Biochemist: The target is a DUF4873 domain-containing protein from an Acidimicrobiia bacterium. The minibinder covers a surface of strands and adjoining loops, where aromatic, aliphatic and charged side chains sit side by side.

The target sequence is MSYQGYVRVIGEGGNILDVVEASLGAIDHPGHRWGGTMIVWSGGALDGKTMMVDLEVPGSFRAPALILPGPVSGKQRQVSVLGSGDSPFGS

The starting binder is MSEKFAKAFIEFLKDEEKKSENGEAYAALREYLEEGHSLEEAKKNIPGLYEFAKKALKEFEKKLAKQ

Computed backbone of the complex, before any changes:
Amino acid sequence: MSYQGYVRVIGEGGNILDVVEASLGAIDHPGHRWGGTMIVWSGGALDGKTMMVDLEVPGSFRAPALILPGPVSGKQRQVSVLGSGDSPFGS
Amino acid sequence: MSEKFAKAFIEFLKDEEKKSENGEAYAALREYLEEGHSLEEAKKNIPGLYEFAKKALKEFEKKLAKQ
């Protein structure tokens, strides 16, 4: 199962760090069952940082994920998502 | 942005969050504005939401033009 759409990225303390488009699905990575990419705009809290966040997918629970900065394209950066635990976008 | 325009925009966001597959982004934008934050704050602090807001404003203005 996969999810393509907007997510809220939630920081420490429960505050919204950003709202971004994401492409998420099952992945083949040690220790992570789901993940994918987000597209972030430059200058925000997510730009260029490796950090733990919670992702809020519509109609589901907030799921922990590690995000890692990827390639820049124009005013945007691709950000990798390595989810923790169960996938928040279907079963 | 006038008070009347801002209130009408918030009502538009409420309608869109119920019917759009981008409902999470519409809800986040509505909540942000209802909490008293401005789009200038969003541009500075949460740029993904700001970019979404620009698209939402365009869509809203198109609907106003058809009334």

What holds them together?

Structural biologist: The binder's helix 2 lies against the target's Tyr6, Arg8 and Pro58. Its helix 4 and the preceding loop cover the target's Asp18, Val19, Trp41 and Gly44, and also reach Tyr6. Every structure and outcome here is computed, with nothing measured at the bench.

Biochemist: The first round changes the binder's Leu49 to Trp. In helix 4, that leucine rests on the target's Val19 and hydrogen-bonds through its backbone to Asp18. What happens?

Structural biologist: The result is a far poorer predicted binder, with no reliable placement on the target. The indole is probably too bulky for a spot where the backbone comes so close.

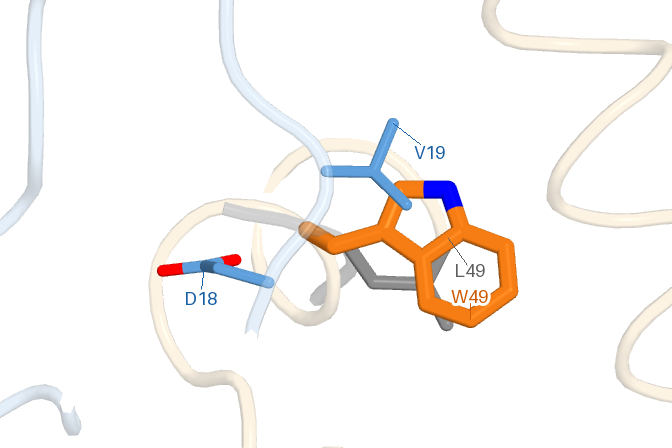
Leu49 to Trp near Asp18 and Val19, with the old side chain gray, the new one orange and target residues blue. Only one of the repeated predictions is pictured each time, with dashes for its possible hydrogen bonds; a bond that most other predictions lack is treated as absent in the text.

Biochemist: Back on the starting design, what about Glu31 to Met with Pro47 to Lys? Glu31, in helix 2, forms a salt bridge with the target's Arg8, while Pro47, opening helix 4, lies against Trp41 and Gly44.

Structural biologist: The calculation strongly disfavors the pair and cannot settle on a complex. Methionine cannot make the salt bridge, and lysine replaces a rigid ring with a flexible, charged chain. Either could be responsible.

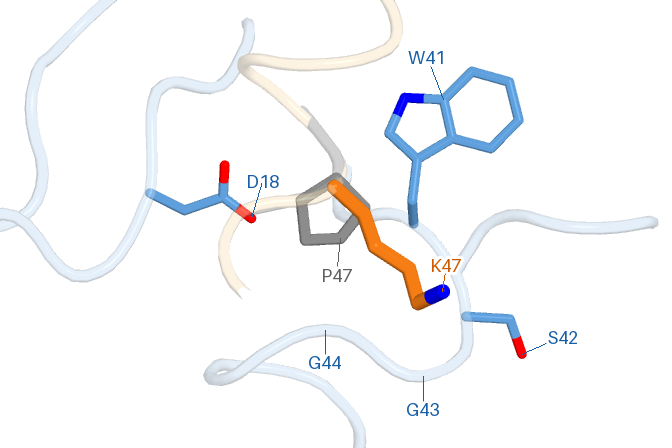
Pro47 to Lys, with the target's Asp18, Trp41 and Gly44.

Biochemist: And Gly23 to Ser? That helix 2 glycine has no consistent contact with the target.

Structural biologist: It is predicted to boost binding, and becomes the best design so far. Serine only grazes the target's Pro58, but the binder's Glu24 gains contacts with Tyr6 and Val7. Serine may steady the start of the helix and so position its neighbor.

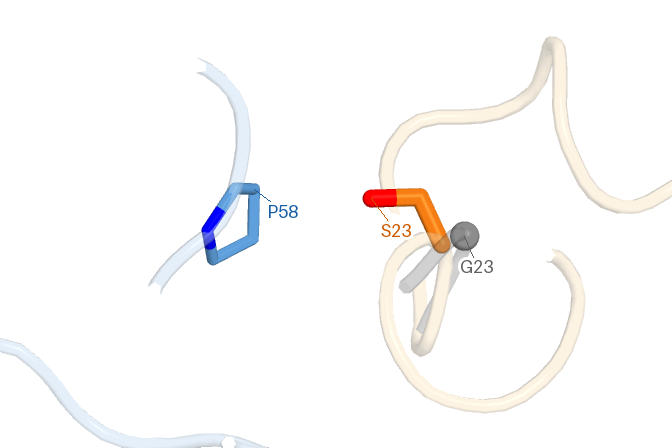
Gly23 to Ser beside the target's Pro58.

Biochemist: With Ser23 kept, next come Ala27 to Tyr and Ile46 to Ser. Ala27, in helix 2, brushes the target's Arg8, and the loop residue Ile46 leans on Asp18.

Structural biologist: That design underperforms badly in silico, and its position on the target is uncertain. Tyrosine might crowd Arg8, or serine might leave too little packing in the loop; this round cannot separate them.

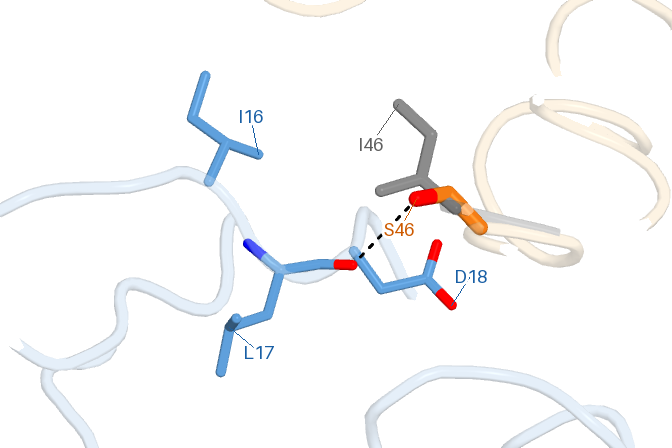
Ile46 to Ser near the target's Ile16, Leu17 and Asp18.

Biochemist: The binder's Glu51, in helix 4, sits against the target's Trp41. How does Glu51 to Leu fare?

Structural biologist: It is a poorer predicted binder. Leucine still meets Trp41, so the contacts don't explain the drop. Perhaps this position suits a polar tip.

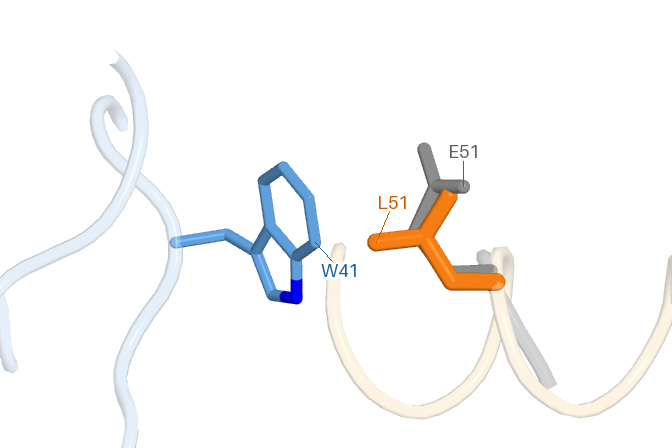
Glu51 to Leu against the target's Trp41.

Biochemist: Further along helix 4, Lys55 makes only glancing contact with the target's Tyr6. What does Lys55 to Arg do?

Structural biologist: Predicted binding is essentially unchanged, so lysine stays. Arginine does hydrogen-bond to Tyr6, but such a bond may merely replace one with water.

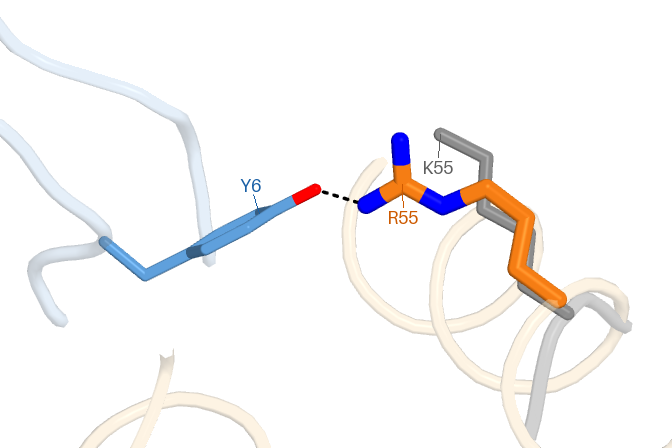
Lys55 to Arg next to the target's Tyr6.

Biochemist: Now take Ala27 to Trp with Glu51 to Met. The alanine skims the target's Arg8, and the glutamate contacts Trp41.

Structural biologist: Together they are predicted to diminish binding sharply. Met51 stays on Trp41, and Trp27 spreads across Arg8, Glu56 and Pro58. The binder's Ala28 meets Val19, while its Glu24 leaves Val7 and Arg8, losing a salt bridge, and hydrogen-bonds to the target's Tyr3. The indole seems to displace its neighbor from the site.

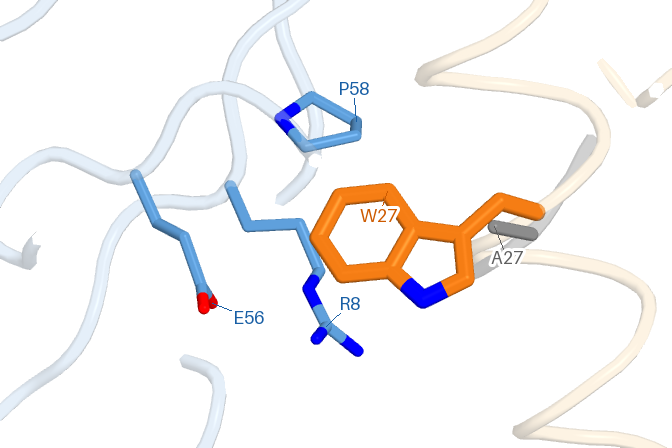
Ala27 to Trp with the target's Arg8, Glu56 and Pro58.

Biochemist: What about Ala27 to Trp alone, from that same light contact with Arg8?

Structural biologist: It too is heavily disfavored by the calculation, and yields no trustworthy arrangement. So tryptophan is enough for a large predicted loss without Met51. Along with the tyrosine round, that suggests position 27 has little room for a ring.

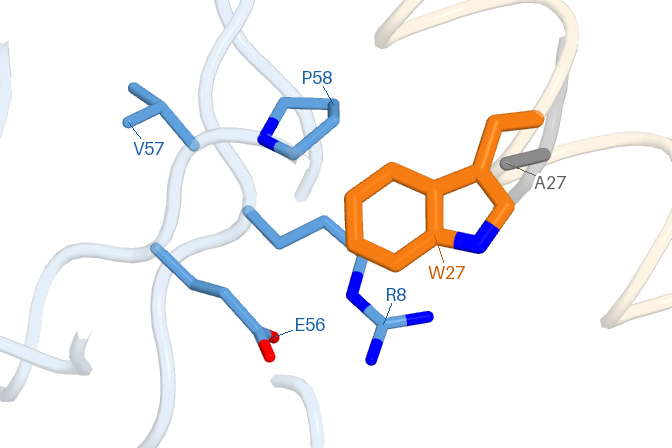
Ala27 to Trp alone, among the target's Arg8, Glu56, Val57 and Pro58.

Biochemist: Its neighbor Ala28 rests against the target's Arg8. How does Ala28 to Asp turn out?

Structural biologist: It is a much poorer predicted binder, with no dependable docking. Although aspartate could pair with arginine, the binder's Glu24 and Glu31 already do. Another carboxylate between them may be repelled, or costly to strip of water.

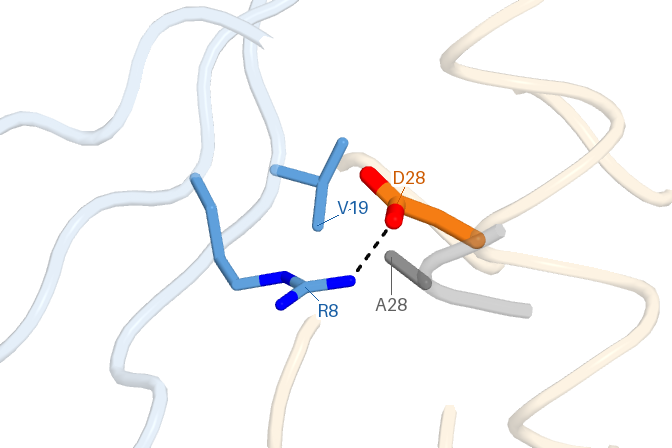
Ala28 to Asp near the target's Arg8 and Val19.

Biochemist: Next is Glu24 to Arg with Ile46 to Thr. Glu24 touches the target's Tyr6, Val7 and Pro58 and forms a salt bridge with Arg8, while lying near the like-charged Glu56. Ile46 contacts Asp18.

Structural biologist: The combination underperforms severely in silico, leaving the binding mode unresolved. Arginine would bring positive charge beside Arg8, and threonine offers less nonpolar surface than isoleucine. Both are plausible causes.

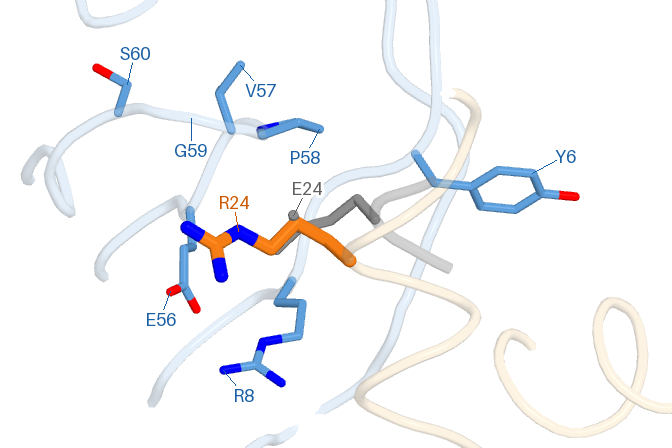
Glu24 to Arg amid the target's Tyr6, Arg8, Glu56 and Pro58.

Biochemist: And Pro47 to Gln with Leu49 to Val? The proline lies on the target's Trp41 and Gly44, the leucine on Val19.

Structural biologist: They are predicted to diminish binding greatly, and no convincing complex emerges. Glutamine lacks proline's rigidity, and valine is shorter than leucine and less comfortable in a helix, though their shares are unknown.

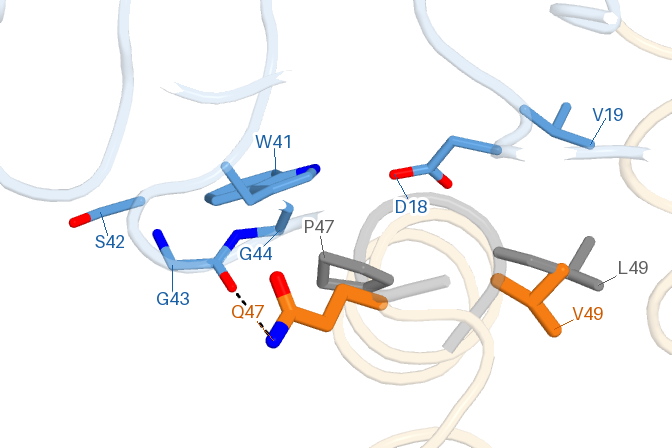
Pro47 to Gln and Leu49 to Val, with the target's Asp18, Val19, Trp41 and Gly44.

Biochemist: Then there is Glu24 to Ile with Glu51 to Gln. Glu24 has its salt bridge to the target's Arg8 and its contacts with Tyr6, Val7 and Pro58, while Glu51 sits on Trp41.

Structural biologist: This pair outperforms the best design so far in silico, and both substitutions carry forward. Ile24 gives up the salt bridge but nestles against Tyr6, Val7, Glu56, Val57 and Pro58. Gln51 remains on Trp41. Nonpolar packing and relief of the repulsion with Glu56 may outweigh the lost ion pair, though glutamine could contribute too.

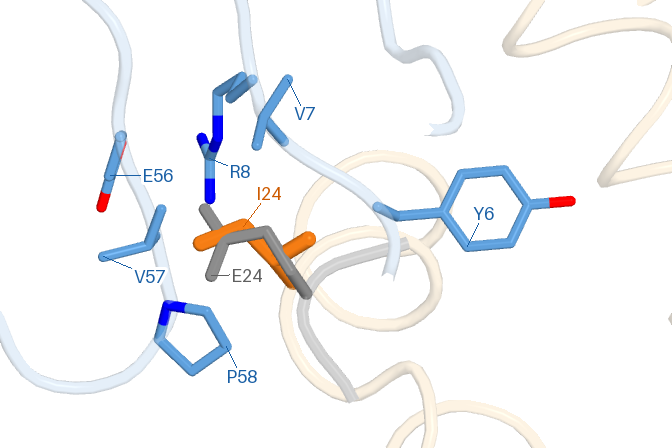
Glu24 to Ile, surrounded by the target's Tyr6, Val7, Arg8, Glu56, Val57 and Pro58.

Biochemist: On that design, what about Ala28 to Ser with Ile46 to Leu? Ala28 now just brushes the target's Arg8 and Val19, and Ile46 still leans on Asp18.

Structural biologist: The calculation favors them, giving a new best design so far. Ser28 hydrogen-bonds to Arg8, and Leu46 reaches Leu17 as well as Asp18. The binder's Leu49 gains a backbone-to-backbone hydrogen bond with Val19, and Ile24 trades Val7 for Arg8. Serine may suit Arg8 by being small and uncharged, unlike aspartate, while leucine may seat the loop better. Neither can claim the gain alone.

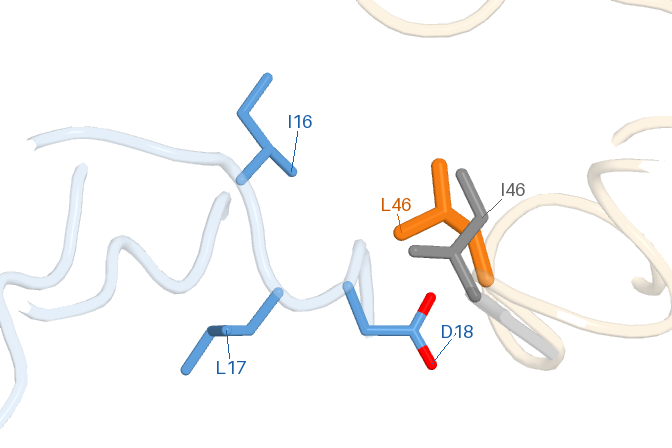
Ile46 to Leu alongside the target's Ile16, Leu17 and Asp18.

Biochemist: From there, consider Leu49 to Ile with Phe52 to Tyr. Leu49 rests on the target's Val19, with backbone hydrogen bonds to it and to Asp18. Phe52, also in helix 4, lies against Tyr6.

Structural biologist: That makes a far poorer predicted binder. Tyr52 still meets Tyr6, and Ile49 keeps the Asp18 bond and the Val19 packing. However, the backbone bond to Val19 disappears, as does Ile24's contact with Val57. Isoleucine's branching near the backbone, or tyrosine's added hydroxyl, may nudge the binder out of place.

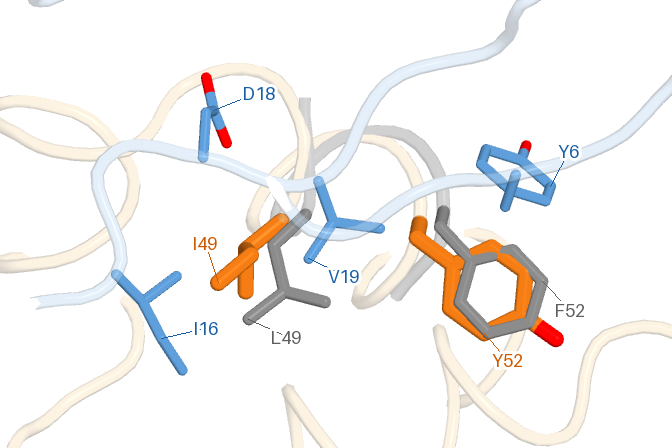
Leu49 to Ile and Phe52 to Tyr, with the target's Tyr6, Asp18 and Val19.

Biochemist: What about Leu49 to Asn with Phe52 to Arg, starting from those same contacts with Asp18, Val19 and Tyr6?

Structural biologist: The pair is strongly disfavored, and the calculation cannot place the binder with any certainty. Polar groups replace nonpolar ones against Val19 and Tyr6, which probably undermines the packing, though either substitution might dominate.

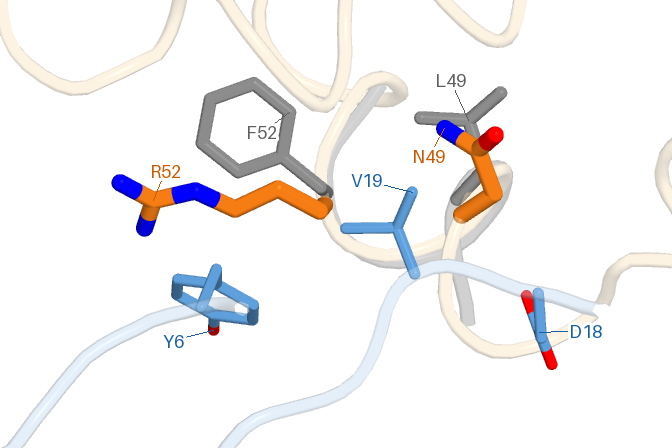
Leu49 to Asn and Phe52 to Arg near the target's Tyr6, Asp18 and Val19.

Biochemist: The binder's Ile24 currently contacts the target's Tyr6, Arg8, Glu56, Val57 and Pro58. What does Ile24 to Gln do?

Structural biologist: It underperforms in silico. Glutamine keeps Arg8, Glu56 and Pro58 and adds a hydrogen bond to the Glu56 backbone, but loses Tyr6 and Val57. Since both residues are uncharged, this suggests that isoleucine's nonpolar packing matters in its own right.

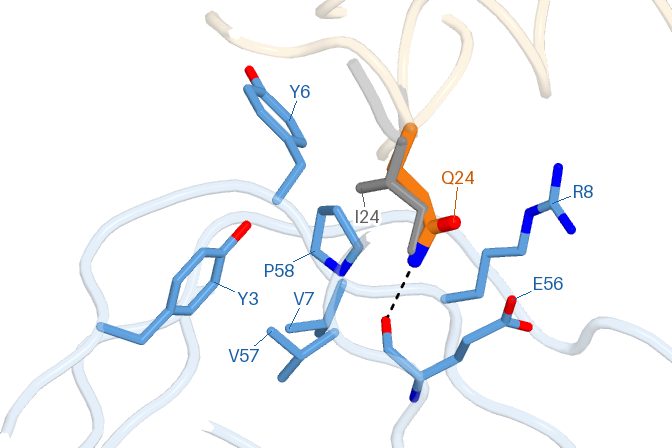
Ile24 to Gln with the target's Tyr6, Arg8, Glu56, Val57 and Pro58.

Biochemist: And Pro47 to Phe with Gly48 to Ile? Pro47 sits against the target's Trp41 and Gly44, and Gly48 hydrogen-bonds through its backbone to Asp18.

Structural biologist: They are predicted to diminish binding steeply, with no credible complex. Both add bulk where helix 4 approaches the target closely, so crowding is likely, although it cannot be pinned on either.

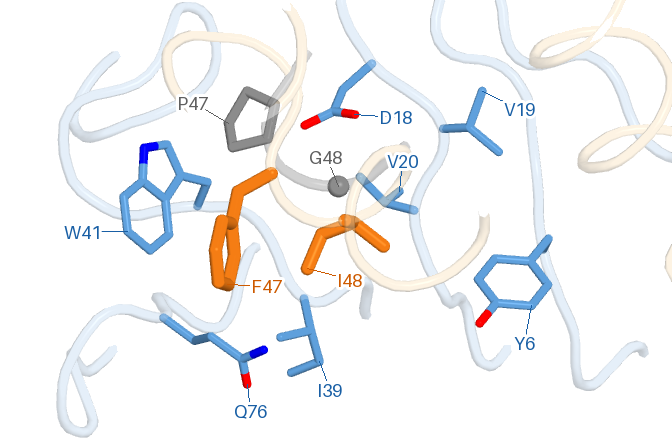
Pro47 to Phe and Gly48 to Ile near the target's Asp18, Val19 and Trp41.

Biochemist: Which design comes out best overall?

Structural biologist: The one carrying Gly23 to Ser, Glu24 to Ile, Ala28 to Ser, Ile46 to Leu and Glu51 to Gln. It is a far better predicted binder than the start, and its interface is modelled with confidence.

Its sequence is MSEKFAKAFIEFLKDEEKKSENSIAYASLREYLEEGHSLEEAKKNLPGLYQFAKKALKEFEKKLAKQ

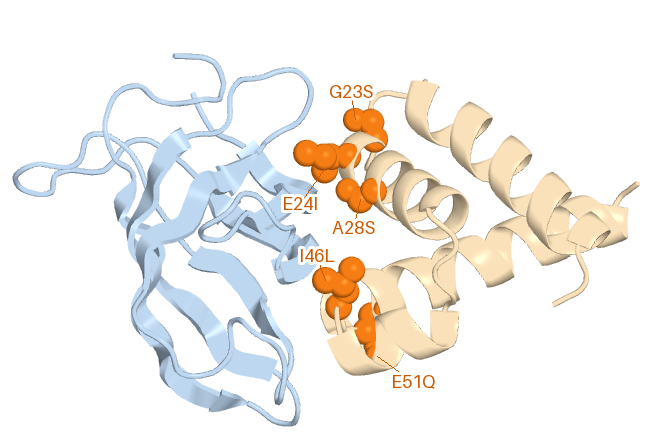
The final complex, with the target pale blue, the binder pale orange and the side chains that differ from the start as orange spheres.

Biochemist: So what does this target want from a binder?

Structural biologist: Along helix 2, the predictions favor serine at 23 and a nonpolar isoleucine at 24, fitted between the target's Tyr6 and Pro58. The target's Arg8 is served by a small, neutral hydrogen-bonding residue at 28 and by the salt bridge from Glu31. The binder's Asn22, Ala25 and Phe52 surround Tyr6, to which Lys55 also hydrogen-bonds in the final model.

At the other patch, they favor leucine at 46 against the target's Leu17 and Asp18, and retaining the binder's Pro47, Gly48 and Leu49, which cover Trp41 and Val19 and supply backbone hydrogen bonds to Asp18 and Val19. A polar residue such as glutamine appears to suit 51, beside Trp41.

The predictions argue against tryptophan at 27 or 49, aspartate at 28, glutamine in place of Ile24, and leucine at 51. Arginine at 24, small polar residues at 46 and replacements at 31, 47, 48 or 52 also look risky, though they appear only in paired substitutions. Overall, the calculation favors a close fit from modestly sized side chains over added bulk or charge.